Substitutions in an antibody Fv directed at the exodeoxyribonuclease 7 small subunit

The starting design was an antibody Fv modelled against the helices and N-terminal loop of its target, the exodeoxyribonuclease 7 small subunit from Bacillota. All structures and binding effects described here were inferred by computation, not observed in experiments.

Target sequence: MEKISFEEALEQLEKVVRQLEQGDVPLEESIKLFEKGITLSRICQKKLDQAEAKIEVLTKQDDEVIKESFAVEENS

Starting design: VH: EVQLQESGPGLVQPSQSLSITCTVSGFSLTDYDVHWVRQSPGKGLEWLGVIYLIGLTSYNAAFISRLSISKDNSKSQVFFKMNSLQTNDTAIYFCVRFDPEVGVFDYWGQGTLVTVSA VL: DVLMTQTPLSLPVSLGDQASISCRSSQTFQKGSLFTSFEWYLQKPGQSPKLLIYKVSRRASGVPDRFSGSGSGTDFTLKISRVEAADLGVYYCFQDGLSTSTFGGGTKLEIK

Predicted complex (target, then binder):
Amino acid sequence: MEKISFEEALEQLEKVVRQLEQGDVPLEESIKLFEKGITLSRICQKKLDQAEAKIEVLTKQDDEVIKESFAVEENS
Amino acid sequence: EVQLQESGPGLVQPSQSLSITCTVSGFSLTDYDVHWVRQSPGKGLEWLGVIYLIGLTSYNAAFISRLSISKDNSKSQVFFKMNSLQTNDTAIYFCVRFDPEVGVFDYWGQGTLVTVSA
Amino acid sequence: DVLMTQTPLSLPVSLGDQASISCRSSQTFQKGSLFTSFEWYLQKPGQSPKLLIYKVSRRASGVPDRFSGSGSGTDFTLKISRVEAADLGVYYCFQDGLSTSTFGGGTKLEIK
């Protein structure tokens, strides 16, 4: 099943913030909006953490290739 | 493996309270919301309420005066309490996981039958 | 309050027939709106409900392509192009909203 994208989650979070800022939402609906905002914020953070982890893996792979290239050149 | 399992009393007398425990496994209650849904012959599926991953609750307006949902994240348990039961509260009660990234009910408990009878 | 009206309540079919189930909401569905969730669930005999369609028209994992969802505004339809025995049971539409979350009354798909 398709998960919400970072961009979609951020867009929905902006809508939640705008509705809360207007201040004309009944209390029970405001609680639901606030919770939605917290959940969307956590989803955005989770997706950022996942992107950072992928970048870190790719950086380590590049470092390993560079070190291997230097080792080959030293032995020639 | 994701699982939800309801444990309830089976039989409740009119005007008494209903308590059901939903025990979950394969996921954390800090990452997913848990909803409660019941099924009766007269009304089919009926949404009752939710406890959110952060611990806030929201209830169906028809039940808000007599329904309370709580949880213990460390025990992986969600607690459902409904007061002042009547015979038309006879139903199968489900706890249901909500995936906030997809926006759907993805895993349902097997349900527990609660019969309200003198 | 959101009221979900499903028709028909009972839908007798022969295996291999096309089936169509309608759901009408008292609240307009707006694509991209906050708390806009529209789904179809199937409950087979003796089982818990199971997701078929989410976001109006997307099939859940493992759901065959003979199931299709469509609709907009207040009117939504689930179609089954060739009914199989495994498709029998009760179908429910569901809509989430800011103030309430509501299932339809159900449609029982059964053999003639």
């Amino acid at each position: 099943m398709e998960k919400i994208s970072f961009e979609e989650a951020l867009e929905q979070l902006e809508k939640v913030v705008r509705q809360l800022e207007q201040g004309d939402v009944p209390l029970e609906e405001s609680i639901k909006l606030f919770e939605k905002g917290i959940t969307l914020s956590r989803i955005c953070q989770k997706k950022l953490d996942q992107a950072e982890a992928k970048i870190e893996v790719l950086t380590k792979q590049d470092d390993e290739v560079i070190k291997e290239s230097f080792a080959v050149e030293e032995n020639s | 493996e994701v699982q939800l399992q309801e444990s309830g009393p089976g039989l409740v007398q009119p005007s008494q309270s209903l308590s059901i425990t939903c025990t979950v496994s394969g996921f954390s209650l800090t990452d997913y919301d848990v909803h409660w849904v019941r099924q009766s012959p007269g009304k089919g599926l009926e949404w009752l309420g939710v406890i959110y991953l952060i611990g806030l609750t929201s209830y169906n307006a028809a039940f808000i005066s007599r329904l309370s949902i709580s949880k213990d994240n460390s025990k992986s348990q969600v607690f459902f309490k409904m007061n002042s039961l009547q015979t038309n509260d006879t139903a199968i009660y489900f706890c249901v996981r909500f995936d906030p990234e997809v926006g759907v009910f993805d895993y349902w408990g097997q349900g527990t039958l609660v019969t309200v009878s003198a | 309050d959101v009221l979900m009206t499903q028709t028909p309540l009972s839908l007798p079919v022969s295996l291999g027939d096309q089936a169509s189930i309608s759901c009408r909401s008292s609240q307009t569905f707006q694509k991209g709106s906050l708390f806009t969730s529209f789904e179809w669930y199937l409950q087979k005999p003796g089982q818990s409900p199971k997701l078929l369609i989410y976001k109006v028209s997307r099939r859940a994992s493992g759901v065959p392509d003979r199931f299709s969802g469509s609709g907009s505004g207040t009117d939504f339809t689930l179609k089954i192009s060739r009914v199989e025995a495994a498709d029998l049971g009760v179908y429910y539409c569901f809509q989430d909203g800011l103030s309430t979350s509501t299932f339809g009354g159900g449609t029982k798909l059964e053999i003639k």

Residues were numbered sequentially along each chain. Heavy-chain Tyr52, Leu53 and Ile54 lay against the target helix between Glu35 and Arg42, and heavy-chain Asp31 formed a salt bridge with that arginine. Heavy-chain Glu101 paired with target Lys46 and Lys47. Light-chain Leu34 and Phe35 covered target Gln12, Val16, Lys32 and Lys36, while both chains surrounded target Met1. This was the initial working design, and each variant was built on and compared with the working design of the time.

Heavy-chain I54Q and E101L with light-chain G32D and L98M gave much lower predicted affinity. No reliable pose emerged, so any explanation rested on the earlier contacts. Leucine could not reproduce the salt bridges from heavy-chain Glu101 to target Lys46 and Lys47, and glutamine put a polar group where heavy-chain Ile54 had met target Ile38.

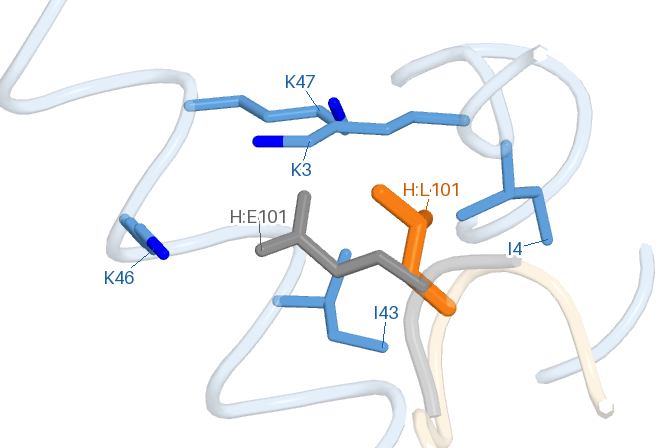
Heavy-chain E101L is shown near target Ile43, Lys46 and Lys47, with the old side chain gray, the new one orange and target residues blue. Dashes in these pictures mark polar contacts in a single prediction; the discussion ignores those that don't recur across predictions.

Combining heavy-chain T30Y, L53Q and S58Y with light-chain L34R was predicted to be very harmful. The variant could not be placed with confidence. Both replaced leucines had rested on the target, the heavy-chain one on Thr39 and Arg42 and the light-chain one on Gln12 and Val16, and polar replacements may have disrupted that packing.

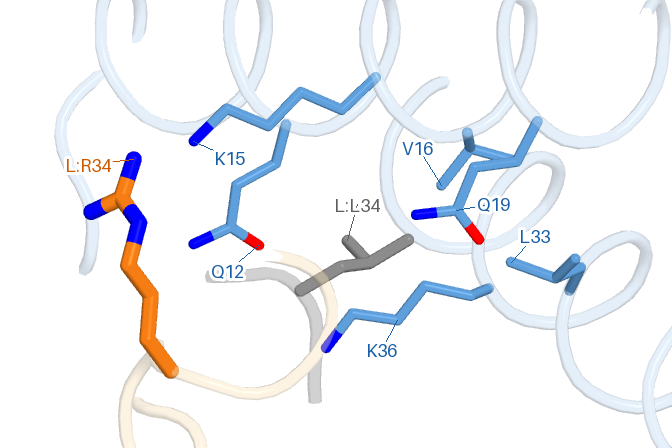
Light-chain L34R is shown with target Gln12, Lys15, Val16 and Lys36.

With heavy-chain S58K and E101Y and light-chain Y54W and G97K, predicted affinity decreased sharply. The new contacts were uncertain, but charge offered a plausible cause. The variant removed an acid and added two lysines opposite a lysine-rich surface, one where the backbone of light-chain Gly97 had hydrogen-bonded to target Lys32.

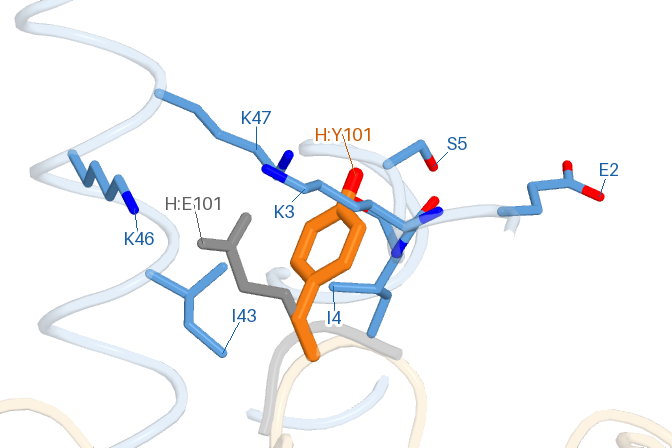
Heavy-chain E101Y is shown with target Lys3, Ile4, Lys46 and Lys47.

Predicted affinity was far lower for heavy-chain E101D with light-chain F35Y, Y54V and D96N. No dependable complex was obtained. Aspartate kept the charge of heavy-chain Glu101 but had less reach. In the light chain, valine removed the ring lying on target Met1, and asparagine neutralized the partner of target Lys32. Any of these could have contributed.

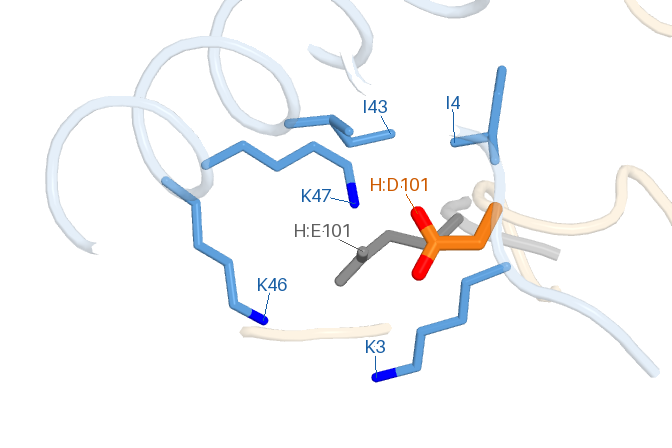
Heavy-chain E101D is shown with target Ile43, Lys46 and Lys47.

A variant carrying heavy-chain L56E, V102K and V104L and light-chain F35I showed a large decrease in predicted affinity. Its pose was unresolved. Heavy-chain Leu56 had sat near target Glu35, and heavy-chain Val102 against target Met1 and Lys3, so both replacements may have brought like charges together.

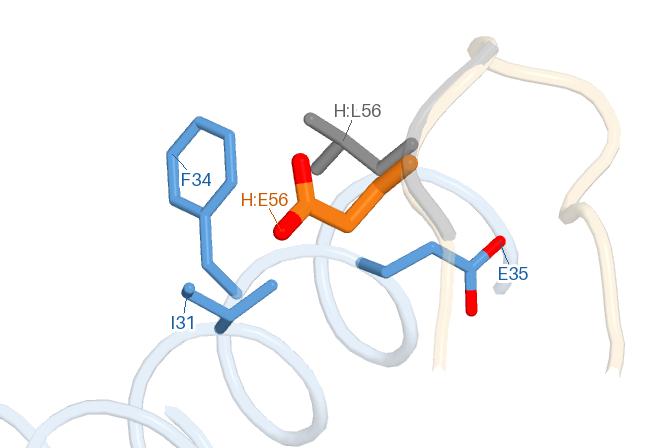
Heavy-chain L56E is shown with target Ile31, Phe34 and Glu35.

Heavy-chain Y52L, Y59F and E101G, together with light-chain S99T, were predicted to be strongly harmful. The model settled on no clear arrangement. Glycine erased the side chain that had lain against target Lys3 and Ile43 and paired with Lys46 and Lys47, while leucine removed the ring over target Glu35. Both losses plausibly mattered.

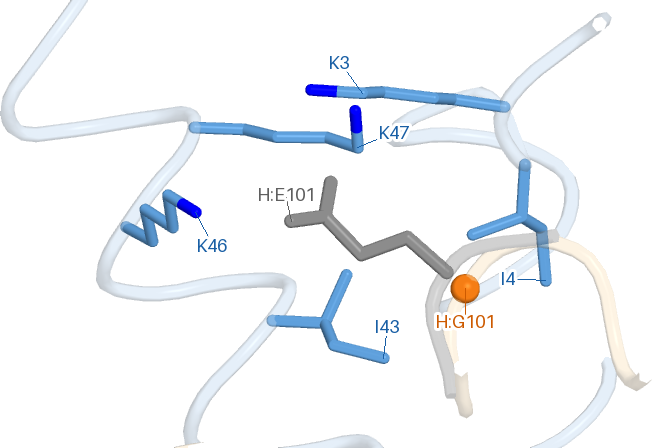
Heavy-chain E101G is shown with target Lys3, Ile43, Lys46 and Lys47.

Introducing heavy-chain L53H with light-chain L34V, F35Q and L98E greatly decreased predicted affinity. Again, no pose was trustworthy. Four hydrophobic contact residues had become smaller or more polar. Light-chain Leu98 had touched target Glu29 and Leu33, where a glutamate would probably face both repulsion and a nonpolar neighbor.

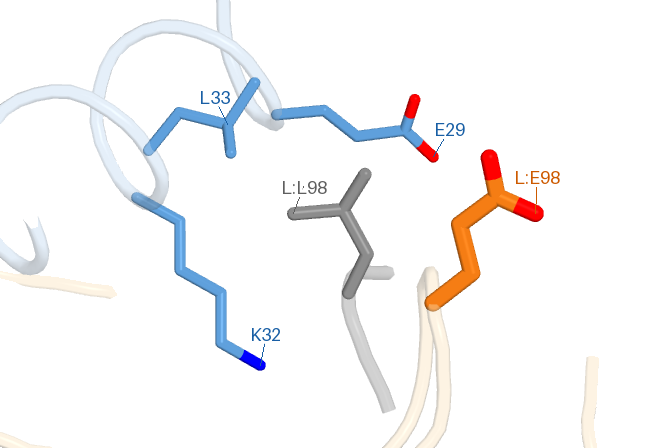
Light-chain L98E is shown with target Glu29, Lys32 and Leu33.

Heavy-chain Y52F, L53I and L56S with light-chain L34Y gave higher predicted affinity. Whereas heavy-chain Leu56 had only grazed the target, Ser56 hydrogen-bonded to target Glu35 through both backbone and side chain, and the backbone of heavy-chain Ile54 joined in. A small hydroxyl residue appeared well suited to this carboxylate. Heavy-chain Phe52 stayed on target Glu35 and added Lys32, while heavy-chain Ile53 met target Ile38 and Arg42.

Light-chain Tyr34 spanned more of the target than leucine had, keeping Gln12 and exchanging Val16 for Ile4, Lys36 and Leu40. Elsewhere, heavy-chain Asp33 no longer sat close to the like-charged target Glu35, although the light chain lost a hydrogen bond to target Lys15. No single substitution could be credited, and all four were carried into the working design.

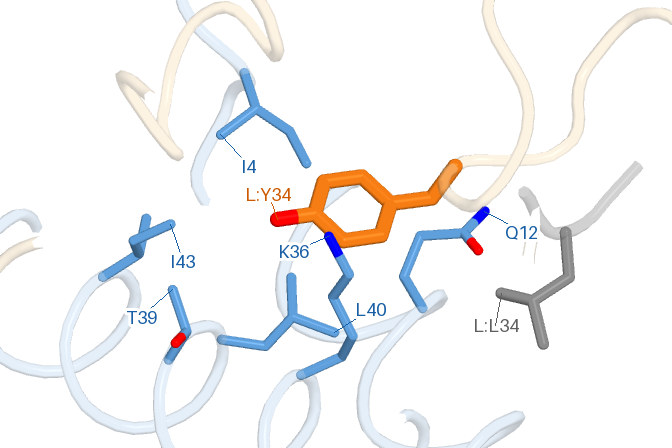
Light-chain L34Y is shown with target Ile4, Gln12, Lys36 and Leu40.

On this background, heavy-chain I53Y and S58D with light-chain A60F and S99N made predicted affinity much lower. The variant's position on the target was uncertain. Bulky rings may have crowded target Ile38 and Met1, where heavy-chain Ile53 and light-chain Ala60 had fitted. Any attraction between the new aspartate and target Lys32 evidently did not compensate.

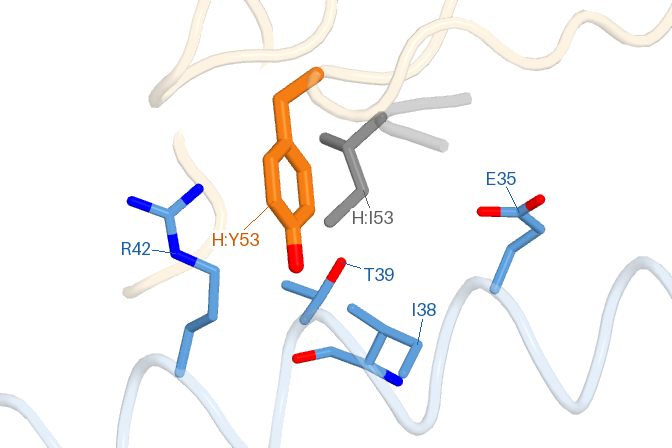
Heavy-chain I53Y is shown with target Glu35, Ile38, Thr39 and Arg42.

Heavy-chain F98Y plus light-chain Y34F, F35M and L98F was predicted to be very harmful. Light-chain Phe34 retained much of the tyrosine's packing. However, light-chain Met35 merely brushed target Gln19, whereas Phe35 had covered target Val16, Leu33 and Lys36, and light-chain Phe98 lost most of the leucine's contact. The salt bridge from heavy-chain Asp31 to target Arg42 also disappeared. These losses apparently outweighed new polar contacts with target Glu28 and Lys32.

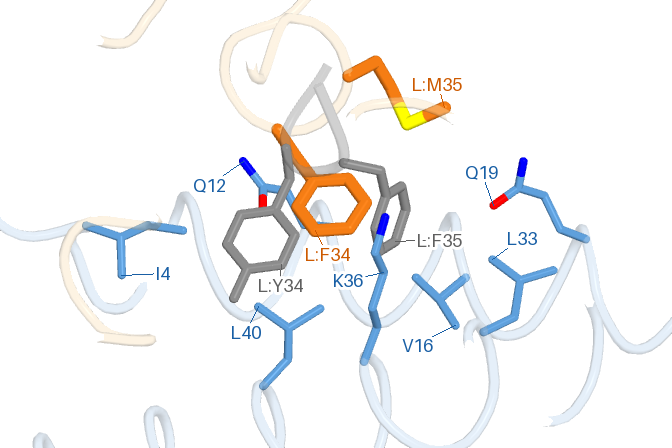
Light-chain Y34F and F35M are shown with target Gln12, Val16, Gln19, Leu33, Lys36 and Leu40.

With heavy-chain I54L, F98L and D99E and light-chain G32S, predicted affinity increased. Heavy-chain Leu54 kept the isoleucine's contacts with target Phe34 and Glu35 and also reached Ile38, suggesting a better fit to this hydrophobic patch. The other three substituted residues made little or no target contact, so their contribution was unclear. Heavy-chain Asp33 gained a salt bridge to target Lys36, and heavy-chain Phe52 settled against the same lysine, while some packing on target Met1, Arg42 and Ile43 was lost. This variant became the working design.

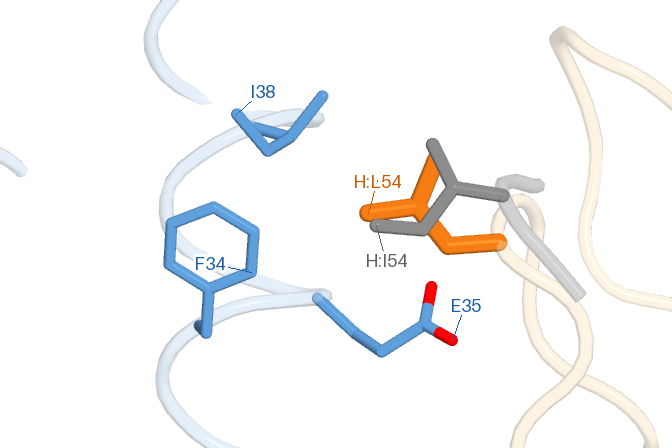
Heavy-chain I54L is shown with target Phe34, Glu35 and Ile38.

Heavy-chain T30I, D33Q and F52R with light-chain F35E lowered predicted affinity. Heavy-chain Ile30 preserved the backbone hydrogen bond to target Arg42, but heavy-chain Gln33 lost the salt bridge to target Lys36, and heavy-chain Arg52 placed a positive charge beside target Lys32. Light-chain Glu35 gave up the phenylalanine's packing against target Val16 and Leu40. Poorer charge matching and reduced hydrophobic contact were both likely causes.

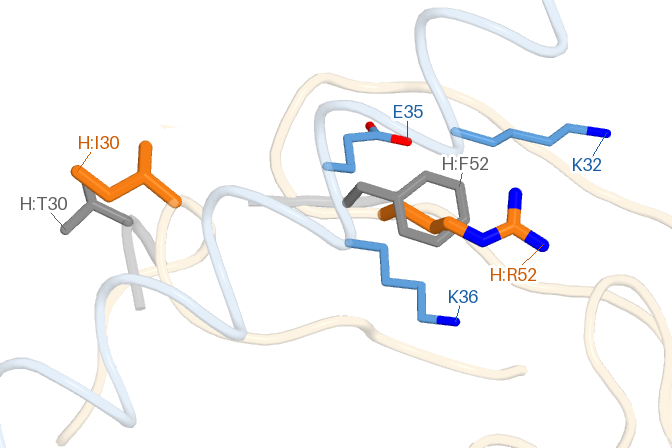
Heavy-chain F52R and T30I are shown with target Lys32, Glu35 and Lys36.

When heavy-chain D31E and E101F were combined with light-chain Y34S and Y54V, predicted affinity decreased steeply. The new interface could not be reliably modelled. Phenylalanine offered no charge for target Lys46 and Lys47, and the smaller light-chain residues probably could not replace the tyrosines against target Met1, Ile4 and Leu40.

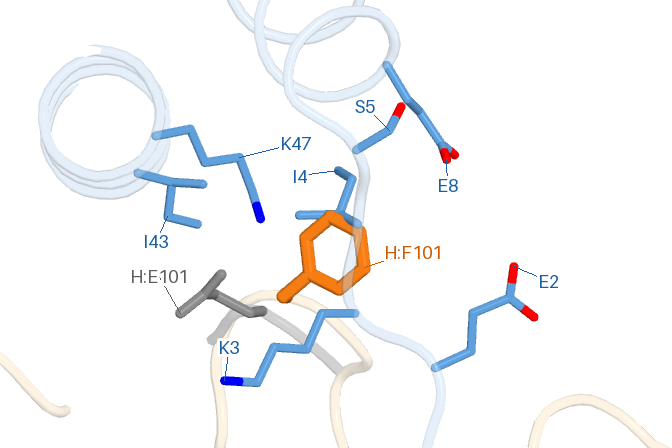
Heavy-chain E101F is shown with target Lys3, Ile4, Ile43 and Lys47.

The variant with heavy-chain F52V, S56N and P100N and light-chain S99F had far lower predicted affinity. Heavy-chain Asn56 still touched target Glu35 but lacked the serine's hydrogen bonds, and the backbone bond from heavy-chain Ile53 to that glutamate vanished too. Target Lys36 lost both the ring of heavy-chain Phe52 and its salt bridge with heavy-chain Asp33. Heavy-chain Asn100 remained on target Thr39, and light-chain residue 99 shifted from target Lys32 to Glu29. The weakened network around target Glu35 and Lys36 seemed the likeliest explanation.

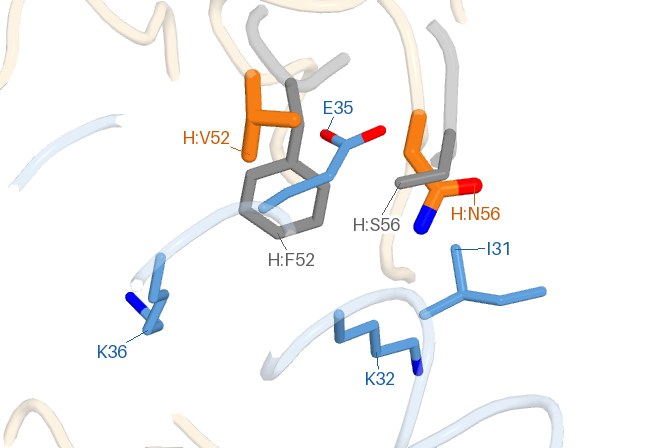
Heavy-chain S56N and F52V are shown with target Lys32, Glu35 and Lys36.

Heavy-chain F52Y and S56T, made alongside light-chain Y34D and Y54R, were predicted to be highly harmful. No convincing pose was found. The heavy-chain changes were conservative, although threonine's extra methyl group could have disturbed bonding to target Glu35. The light-chain changes replaced rings with charged groups beside target Met1, Ile4 and Leu40, presumably a poor match for those nonpolar residues.

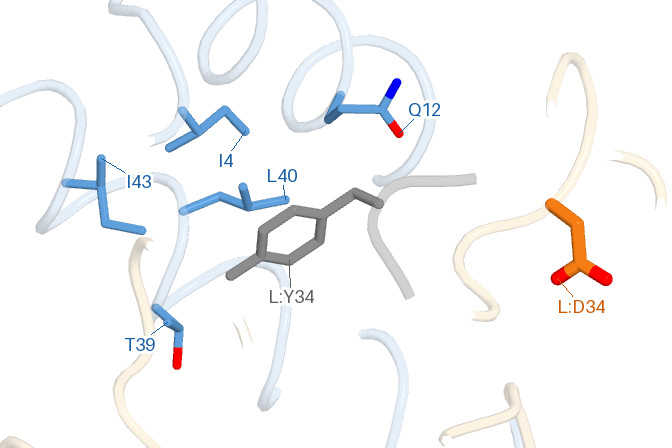
Light-chain Y34D is shown with target Ile4, Gln12 and Leu40.

The best design overall carried heavy-chain Y52F, L53I, I54L, L56S, F98L and D99E and light-chain G32S and L34Y. Its predicted affinity was higher than that of the starting design, and its interface was modelled with confidence.

Final design: VH: EVQLQESGPGLVQPSQSLSITCTVSGFSLTDYDVHWVRQSPGKGLEWLGVIFILGSTSYNAAFISRLSISKDNSKSQVFFKMNSLQTNDTAIYFCVRLEPEVGVFDYWGQGTLVTVSA VL: DVLMTQTPLSLPVSLGDQASISCRSSQTFQKSSYFTSFEWYLQKPGQSPKLLIYKVSRRASGVPDRFSGSGSGTDFTLKISRVEAADLGVYYCFQDGLSTSTFGGGTKLEIK

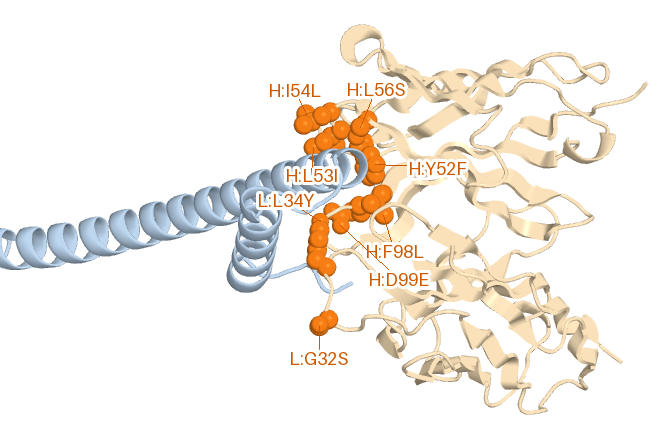
The whole final complex is shown with the target pale blue, the binder pale orange and side chains that differ from the start as orange spheres.

Because substitutions were always made in groups, the preferences of individual positions remained inferences. In the heavy chain, the predictions favored acids facing the target's basic residues: Asp31 for target Arg42, Asp33 for target Lys36, and Glu101 for target Lys46 and Lys47. They also favored small, polar heavy-chain Ser56, which together with the backbone of residues 53 to 56 hydrogen-bonded to target Glu35. Beside it, the preferred heavy-chain residues were aromatic Phe52 over target Glu35 and Lys36, and aliphatic Ile53 and Leu54 over target Phe34, Ile38 and Thr39.

In the light chain, the predictions favored aromatic Tyr34 and Phe35 across target Ile4, Val16 and Leu40. Target Met1 was held by light-chain Tyr54 and Ala60 with heavy-chain Val102 and Val104. Every variant that replaced heavy-chain Glu101, light-chain Phe35 or light-chain Tyr54 had lower predicted affinity, even when the replacement was conservative. The predictions also argued against adding positive charge near the target's lysines, placing acids beside target Glu29 or Glu35, and exchanging the aromatic contacts for small or charged side chains.